# Mutations in a minibinder against Gar1

The target is the H/ACA RNA-protein complex protein Gar1 from Nitrososphaerota.

Target sequence: MTCMSSARRRLKRLGKVRGIVERSLILEGEMIPELGEKVYDSKMSEVGRVLSVFGPTNRFFIEVSLSRDARYEEGTPLYILEEKRGRRDTRRSSR

Starting binder sequence: GLSEEQVKEIIENRLKEMKKKFGELAEKYKEELKEMIKEHVERQRKNYRALKKRDEGLESEEEFLGNYELALYTLFKLFKEFLEAQQ

Co-folded model of the target and the binder:
């Protein structure tokens, strides 16, 4: 099923909750975000903003400064919003 | 944990990288930059301890903090913001 192109934002996995320190969630990262980027849960509710990225490049972590009193179980995925319009052309591979 | 000497080395290595990036501005504001790095390292140490409790597969604290390429990204942004505030 092909979704028709529109100016839609989609949730992209940022990482999974691994802990909490004071008022920050620590995620195991799945992509490197921009600092200050808004972070959302699976219900598109804003959780906070990216504060820092740290740790080894092959297994890095993301600190998310909480914007509200939120609790998430370890392993819970969190997301950023990504706009999926205006990407490069999709080319058919040569045969 | 880390010895006092190991913590000093971690801070100095990050100072060297910041000087490569920002040149004379890093030297001009060396004390402010050093304090920023110290605070950032201490926050990372706190974060590491929380993670280590739940994940025995993490590297040693020395290896974790010594792998700082991504941590420098945060410092670059923080120092850029500091410099802009001096303008």
């Amino acid at each position: 099923m092909t979704c028709m192109s529109s100016a839609r934002r989609r949730l992209k996995r940022l990482g999974k909750v691994r802990g909490i320190v004071e008022r920050s969630l620590i995620l195991e990262g799945e992509m490197i975000p921009e600092l200050g980027e808004k972070v959302y849960d699976s219900k598109m509710s804003e959780v906070g903003r990216v504060l820092s990225v740290f740790g080894p490049t092959n297994r890095f972590f993301i600190e998310v400064s909480l914007s509200r009193d939120a609790r998430y179980e370890e392993g819970t995925p969190l997301y950023i919003l990504e706009e999926k319009r205006g990407r490069r052309d999709t080319r058919r591979s040569s045969r | 944990g880390l010895s006092e000497e190991q913590v000093k080395e971690i801070i100095e290595n990050r100072l060297k990288e910041m000087k490569k990036k920002f040149g004379e501005l890093a030297e001009k504001y060396k004390e402010e930059l050093k304090e920023m790095i110290k605070e950032h390292v201490e926050r990372q140490r706190k974060n590491y301890r929380a993670l280590k409790k739940r994940d025995e597969g993490l590297e040693s604290e020395e290896e974790f903090l010594g792998n700082y390429e991504l941590a420098l990204y945060t410092l670059f942004k923080l120092f850029k913001e500091f410099l802009e505030a001096q303008q």

All structures and binding outcomes described here are computed predictions, not measurements.

1. The first mutant combines p.Ala71Ser and p.Phe76Arg in the binder's fourth helix. Ala71 only grazes target Val53 and Phe54, and Phe76 has no steady target contact. Predicted affinity increases, and both mutations are carried forward in the best design so far. Neither position gains contacts, but binder Leu70 now rests on target Phe54, and binder Tyr73 hydrogen-bonds to the backbone of target Pro33. The benefit may be indirect, through the seating of the helix.

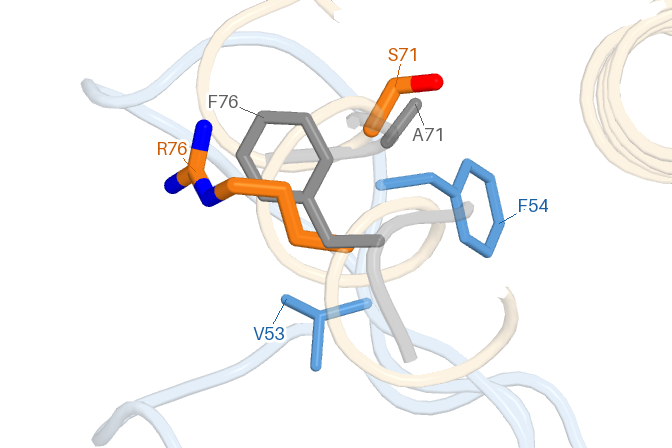
Mutations p.Ala71Ser and p.Phe76Arg, with old side chains gray, new ones orange, and target Val53 and Phe54 blue. Here and below, any dashes link polar atoms that lie close in one sampled model; the text goes by what most predictions agree on, which may be fewer bonds.

2. Next, p.Asn47Phe changes a second-helix residue lying against target Ile26 and Phe54, while p.Lys77Gln replaces a fourth-helix lysine that touches target Leu35 and forms a salt bridge with Glu34. The pair is predicted to impair binding and is dropped. Phe47 adds contacts with target Val21 and Glu63, while Gln77 loses the salt bridge. The extra packing may not repay the lost charge pair.

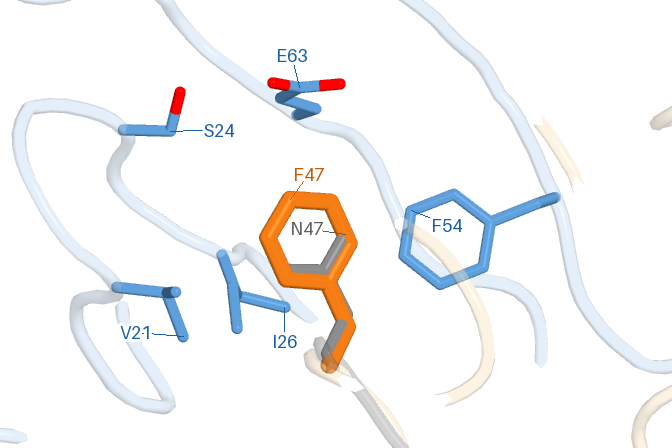
Mutation p.Asn47Phe with target Val21, Ile26, Phe54 and Glu63.

3. This mutant carries p.Asn47Met, p.Asp55Trp and p.Phe64His. Asn47 touches target Ile26 and Phe54, loop residue Asp55 pairs with target Arg59, and third-helix Phe64 covers target Phe54, Gly55, Pro56 and Phe61. Predicted affinity is far lower than for the best design so far. Met47 and Trp55 reach more of the target, but the salt bridge disappears and His64 retains only the target phenylalanines. Either loss could outweigh the added contact.

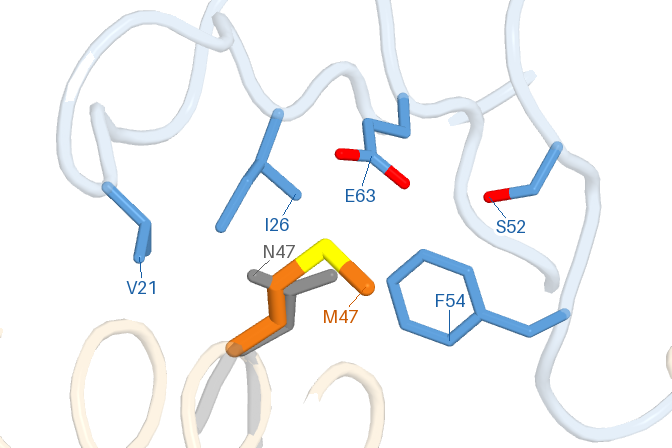
Mutation p.Asn47Met with target Val21, Ile26, Phe54 and Glu63.

4. Mutation p.Arg43Ser replaces the second-helix salt-bridge partner of target Glu63, and p.Thr74Ile replaces a fourth-helix threonine that touches target Ser52 and hydrogen-bonds to the Val53 backbone. By the model, this mutant is far less likely to bind. No reliable pose emerges. Serine lacks the charge and isoleucine the hydroxyl, so two polar anchors are probably lost together.

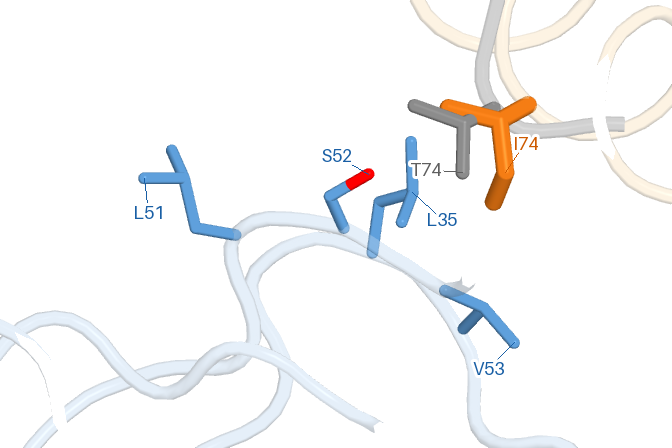
Mutation p.Thr74Ile with target Leu35, Leu51, Ser52 and Val53.

5. Two side chains shorten with p.Gln44Asn and p.Asn67Ser. Gln44, in the second helix, lies against target Phe54, and loop residue Asn67 against target Pro56. Predicted affinity decreases sharply. Both replacements keep the same partners, so the contacts do not explain the drop.

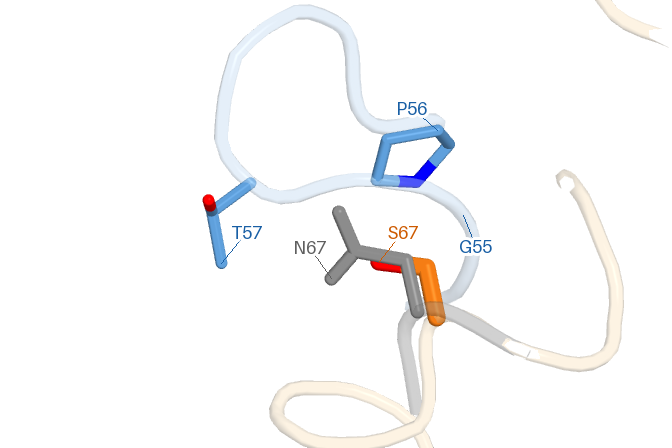
Mutation p.Asn67Ser with target Gly55, Pro56 and Thr57.

6. Mutations p.Asn67Asp and p.Tyr73Glu introduce two acids. Asn67 touches target Pro56, while Tyr73 meets target Ile32 and bonds to the Pro33 backbone. The combination is predicted to be harmful. Asp67 gains hydrogen bonds to target Thr57, but Glu73 merely brushes target Leu35. Binder Ser71 engages more closely, while binder Leu70 loses packing and Thr74 its hydrogen bond, suggesting that the fourth helix settles less favorably.

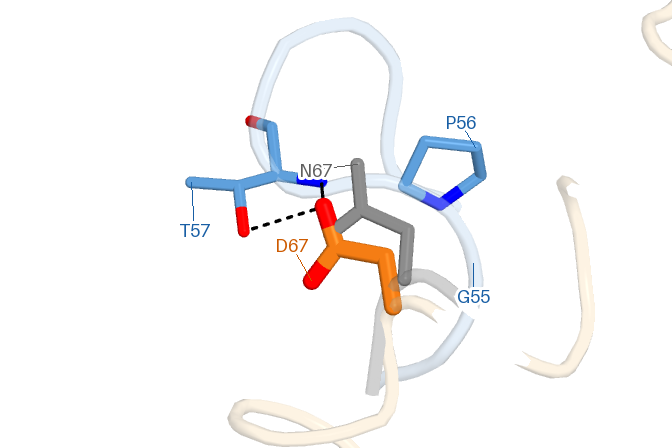
Mutation p.Asn67Asp with target Gly55, Pro56 and Thr57.

7. With p.His40Tyr in the second helix and p.Glu59Phe in a loop, larger side chains replace residues that only skim target Ser52 and Pro56, respectively. Predicted affinity is much lower. Tyr40 hydrogen-bonds to the backbone of target Val53, and Phe59 lies against target Pro56, Arg59 and Phe61. Binder Phe64 loses its contact with that proline, so the new loop ring may compete for the same surface.

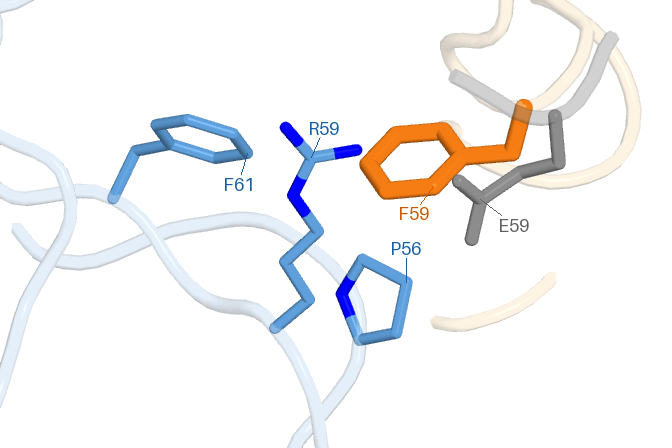
Mutation p.Glu59Phe with target Pro56, Arg59 and Phe61.

8. Mutations p.Glu59Lys, p.Phe64Ile and p.Asn67Ile surround target Pro56. Binder Glu59 grazes it, Asn67 rests on it, and Phe64 covers it along with target Phe54, Gly55 and Phe61. Together they are predicted to impair binding severely. The binder cannot be placed with confidence. Branched isoleucine may be a poor substitute for the flat ring, although the three effects cannot be separated.

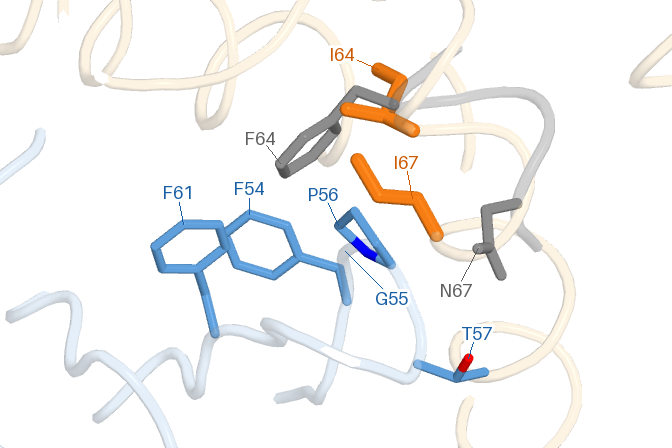
Mutations p.Phe64Ile and p.Asn67Ile with target Phe54, Gly55, Pro56, Thr57 and Phe61.

9. This mutant combines p.Lys46Ile, p.Thr74Ile and p.Lys77Leu. The lysines form salt bridges with target Glu22 and Glu34, respectively, and the threonine bonds to the backbone of target Val53. The model rates binding far less likely and gives no dependable pose. Hydrocarbon side chains can make none of these polar interactions, which plausibly accounts for the result.

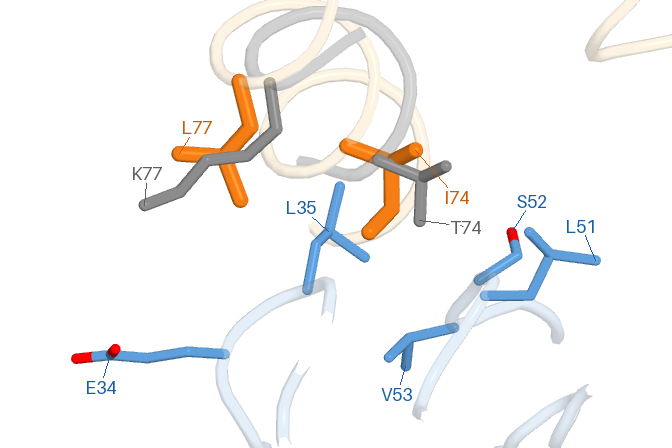
Mutations p.Thr74Ile and p.Lys77Leu with target Glu34, Leu35, Ser52 and Val53.

10. Here p.Phe64Tyr joins p.Glu69Ser and p.Lys77Leu. Phe64 sits on the target patch around Phe54 and Phe61, fourth-helix Glu69 skims target Thr57, and Lys77 meets target Glu34 and Leu35. Predicted affinity decreases greatly, and the bound arrangement is uncertain. A hydroxyl on a nonpolar patch could be costly, as could removal of the lysine's charge.

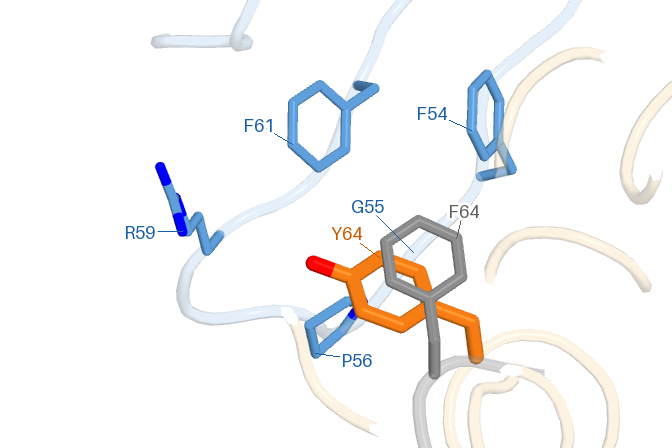
Mutation p.Phe64Tyr with target Phe54, Gly55, Pro56 and Phe61.

11. The single mutation p.Leu58Asn changes a loop residue that leans on target Phe61. It is predicted to be very harmful, leaving no convincing pose. Asparagine is similar in size to leucine but polar, so nonpolar cover for this target ring appears important.

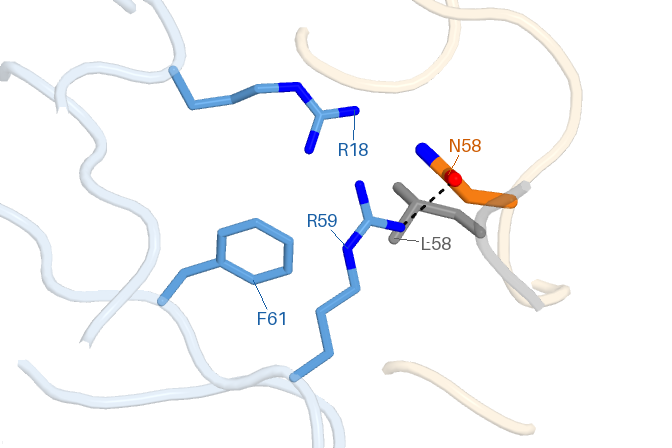
Mutation p.Leu58Asn with target Arg18, Arg59 and Phe61.

12. On its own, p.Phe64Met puts a flexible nonpolar chain in place of the ring spanning target Phe54, Gly55, Pro56 and Phe61. Predicted affinity is far lower. Met64 keeps the glycine and proline contacts but loses both phenylalanines, and binder Leu70 also leaves target Phe54. Hydrophobicity alone seems insufficient without the ring's shape.

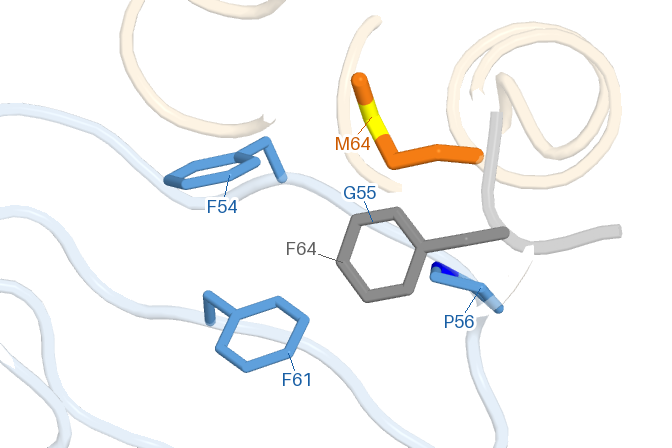
Mutation p.Phe64Met with target Phe54, Gly55, Pro56 and Phe61.

13. Mutation p.Ala50Val enlarges a second-helix residue that scarcely reaches target Val21. It is predicted to improve binding and joins p.Ala71Ser and p.Phe76Arg in the best design so far. Val50 now packs against target Val21, and binder Arg54 gains a hydrogen bond to the backbone of target Arg18. The added methyl groups probably fill a small gap.

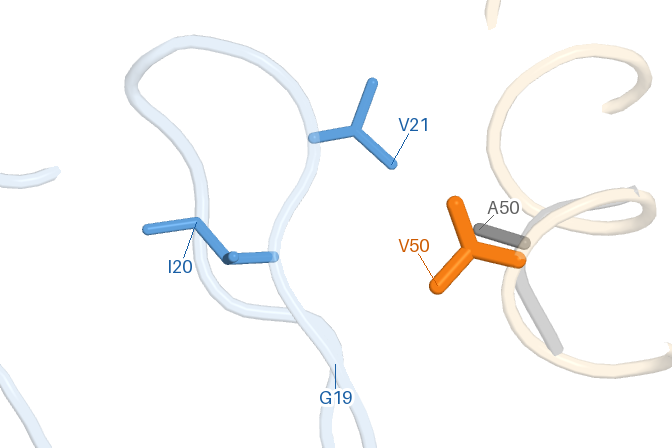
Mutation p.Ala50Val with target Gly19, Ile20 and Val21.

14. Mutations p.Lys46Arg, p.Arg54Pro and p.Asp55Ile alter the salt-bridge partners of target Glu22, Glu74 and Arg59, respectively. Against the updated best design so far, predicted affinity decreases steeply. Arg46 preserves its bridge, but Pro54 has no lasting contact and Ile55 trades its charge pair for packing against target Phe61. Beyond these losses, proline may distort the end of the second helix.

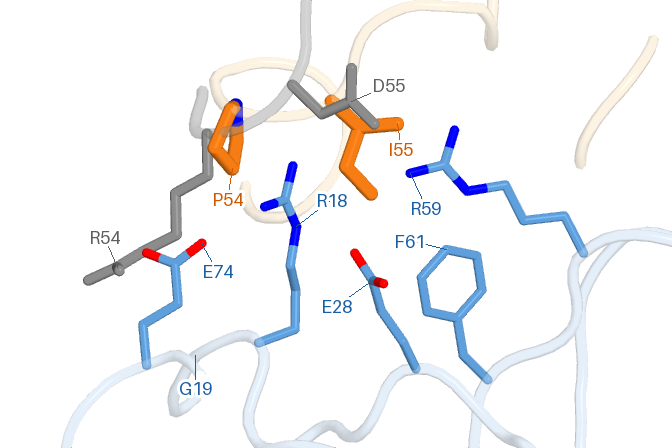
Mutations p.Asp55Ile and p.Arg54Pro with target Arg18, Arg59, Phe61 and Glu74.

15. This mutant carries p.Gln44Phe, p.Arg54His and p.Thr74Asn. Gln44 touches target Phe54, Arg54 holds target Glu74 and the Arg18 backbone, and binder Thr74 meets target Ser52 and Val53. It is much less likely to bind, by the model. Phe44 and Asn74 keep their partners, but His54 disengages, and binder Leu70, Tyr73 and Lys77 each lose an interaction. Both the missing arginine and a shifted fourth helix may contribute.

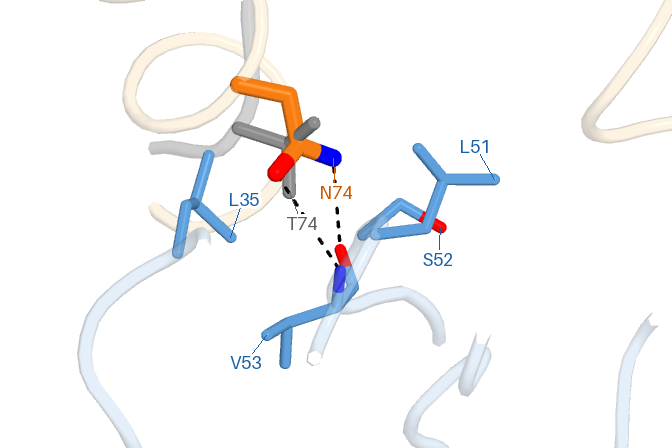
Mutation p.Thr74Asn with target Leu35, Leu51, Ser52 and Val53.

16. Mutation p.Phe64Arg places a charged side chain where the ring covers target Phe54, Gly55, Pro56 and Phe61. The change is predicted to impair binding greatly. Arg64 finds no stable partner, and binder Leu51 loses target Ile26 and Phe54, although binder Tyr48 picks up the latter. This nonpolar patch apparently suits a phenyl ring much better than a charge.

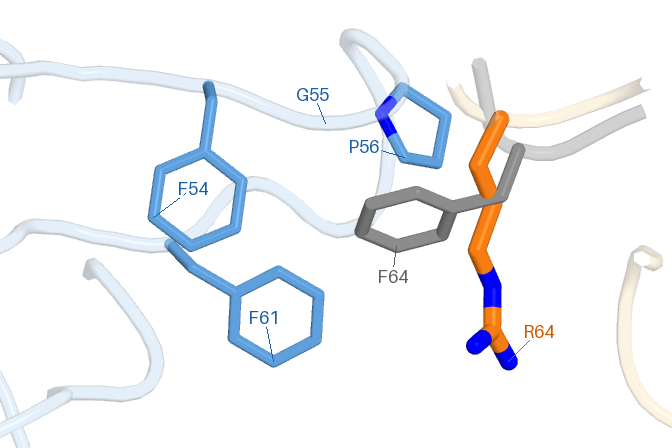
Mutation p.Phe64Arg with target Phe54, Gly55, Pro56 and Phe61.

17. The second helix receives p.Glu31Asp, p.Asn47Lys and p.Arg54Lys. Glu31 has no steady target partner, Asn47 touches target Ile26, Phe54 and Glu63, and binder Arg54 holds target Arg18 and Glu74. Predicted affinity is much lower. Lys47 adds a salt bridge to target Glu63, while Lys54 keeps its own bridge but loses the backbone hydrogen bond. That loss may matter, but the contacts do not readily explain so large a decline.

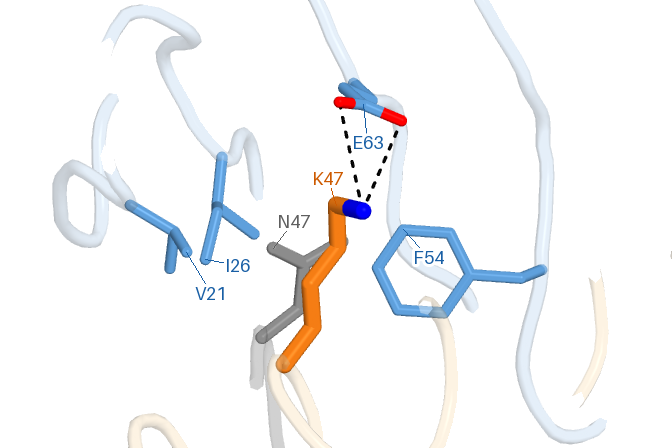
Mutation p.Asn47Lys with target Val21, Ile26, Phe54 and Glu63.

18. The same helix receives p.Leu25Glu, p.His40Phe and p.Gln44Glu. Leu25 makes no consistent target contact, His40 grazes target Ser52, and Gln44 lies against target Phe54. Predicted affinity increases, and all three mutations are kept. Phe40 now packs against target Ser52, Glu44 stays on target Phe54, and Glu25 remains unengaged. Closer packing at position 40 may help while glutamate preserves glutamine's reach, but no mutation can be credited alone.

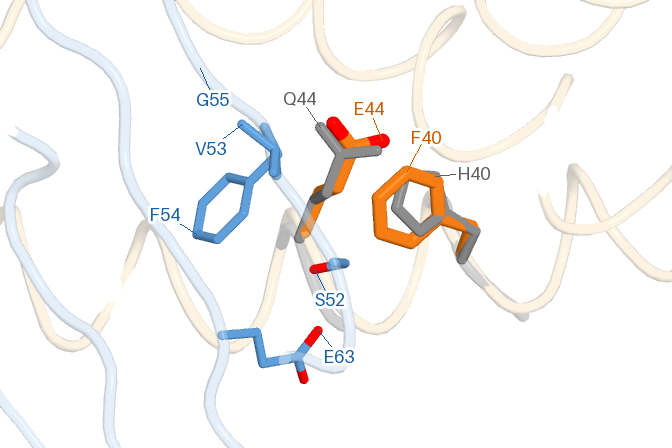
Mutations p.His40Phe and p.Gln44Glu with target Ser52, Val53, Phe54 and Glu63.

The best design overall carries p.Leu25Glu, p.His40Phe, p.Gln44Glu, p.Ala50Val, p.Ala71Ser and p.Phe76Arg. Its predicted affinity is far higher than that of the starting design, and its interface is modelled with confidence.

Final binder sequence: GLSEEQVKEIIENRLKEMKKKFGEEAEKYKEELKEMIKEFVERERKNYRVLKKRDEGLESEEEFLGNYELSLYTLRKLFKEFLEAQQ

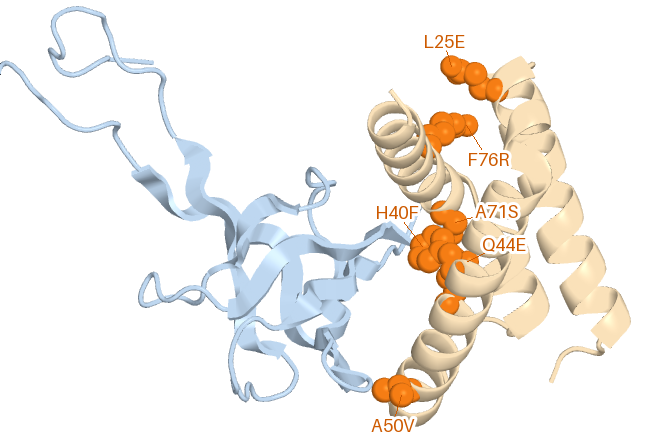
The whole final complex, with the target pale blue, the binder pale orange, and side chains that differ from the start as orange spheres.

The predictions favor a binder that covers target Phe54, Gly55, Pro56 and Phe61 with well-fitted nonpolar side chains. The clearest evidence, from single mutations, supports phenylalanine at binder position 64, leucine at 58 and, against target Val21, valine at 50. Binder Leu51 and Leu70 extend this packing, though neither is tested. Binder Phe40, Glu44, Ser71 and Arg76 are supported only in combination, as is keeping asparagine at 47 and 67.

Around that core, the predictions favor retaining the salt bridges from binder Arg43, Lys46, Asp55 and Lys77 to target Glu63, Glu22, Arg59 and Glu34, respectively. They also favor binder Arg54, Tyr73 and Thr74, which hydrogen-bond to the target backbone at Arg18, Pro33 and Val53, although the evidence for all these polar positions comes from combined mutants. They argue against replacing the ring at binder position 64, making position 58 polar, or trading charge pairs and hydrogen bonds for hydrophobic bulk, even when the larger residue touches more of the target.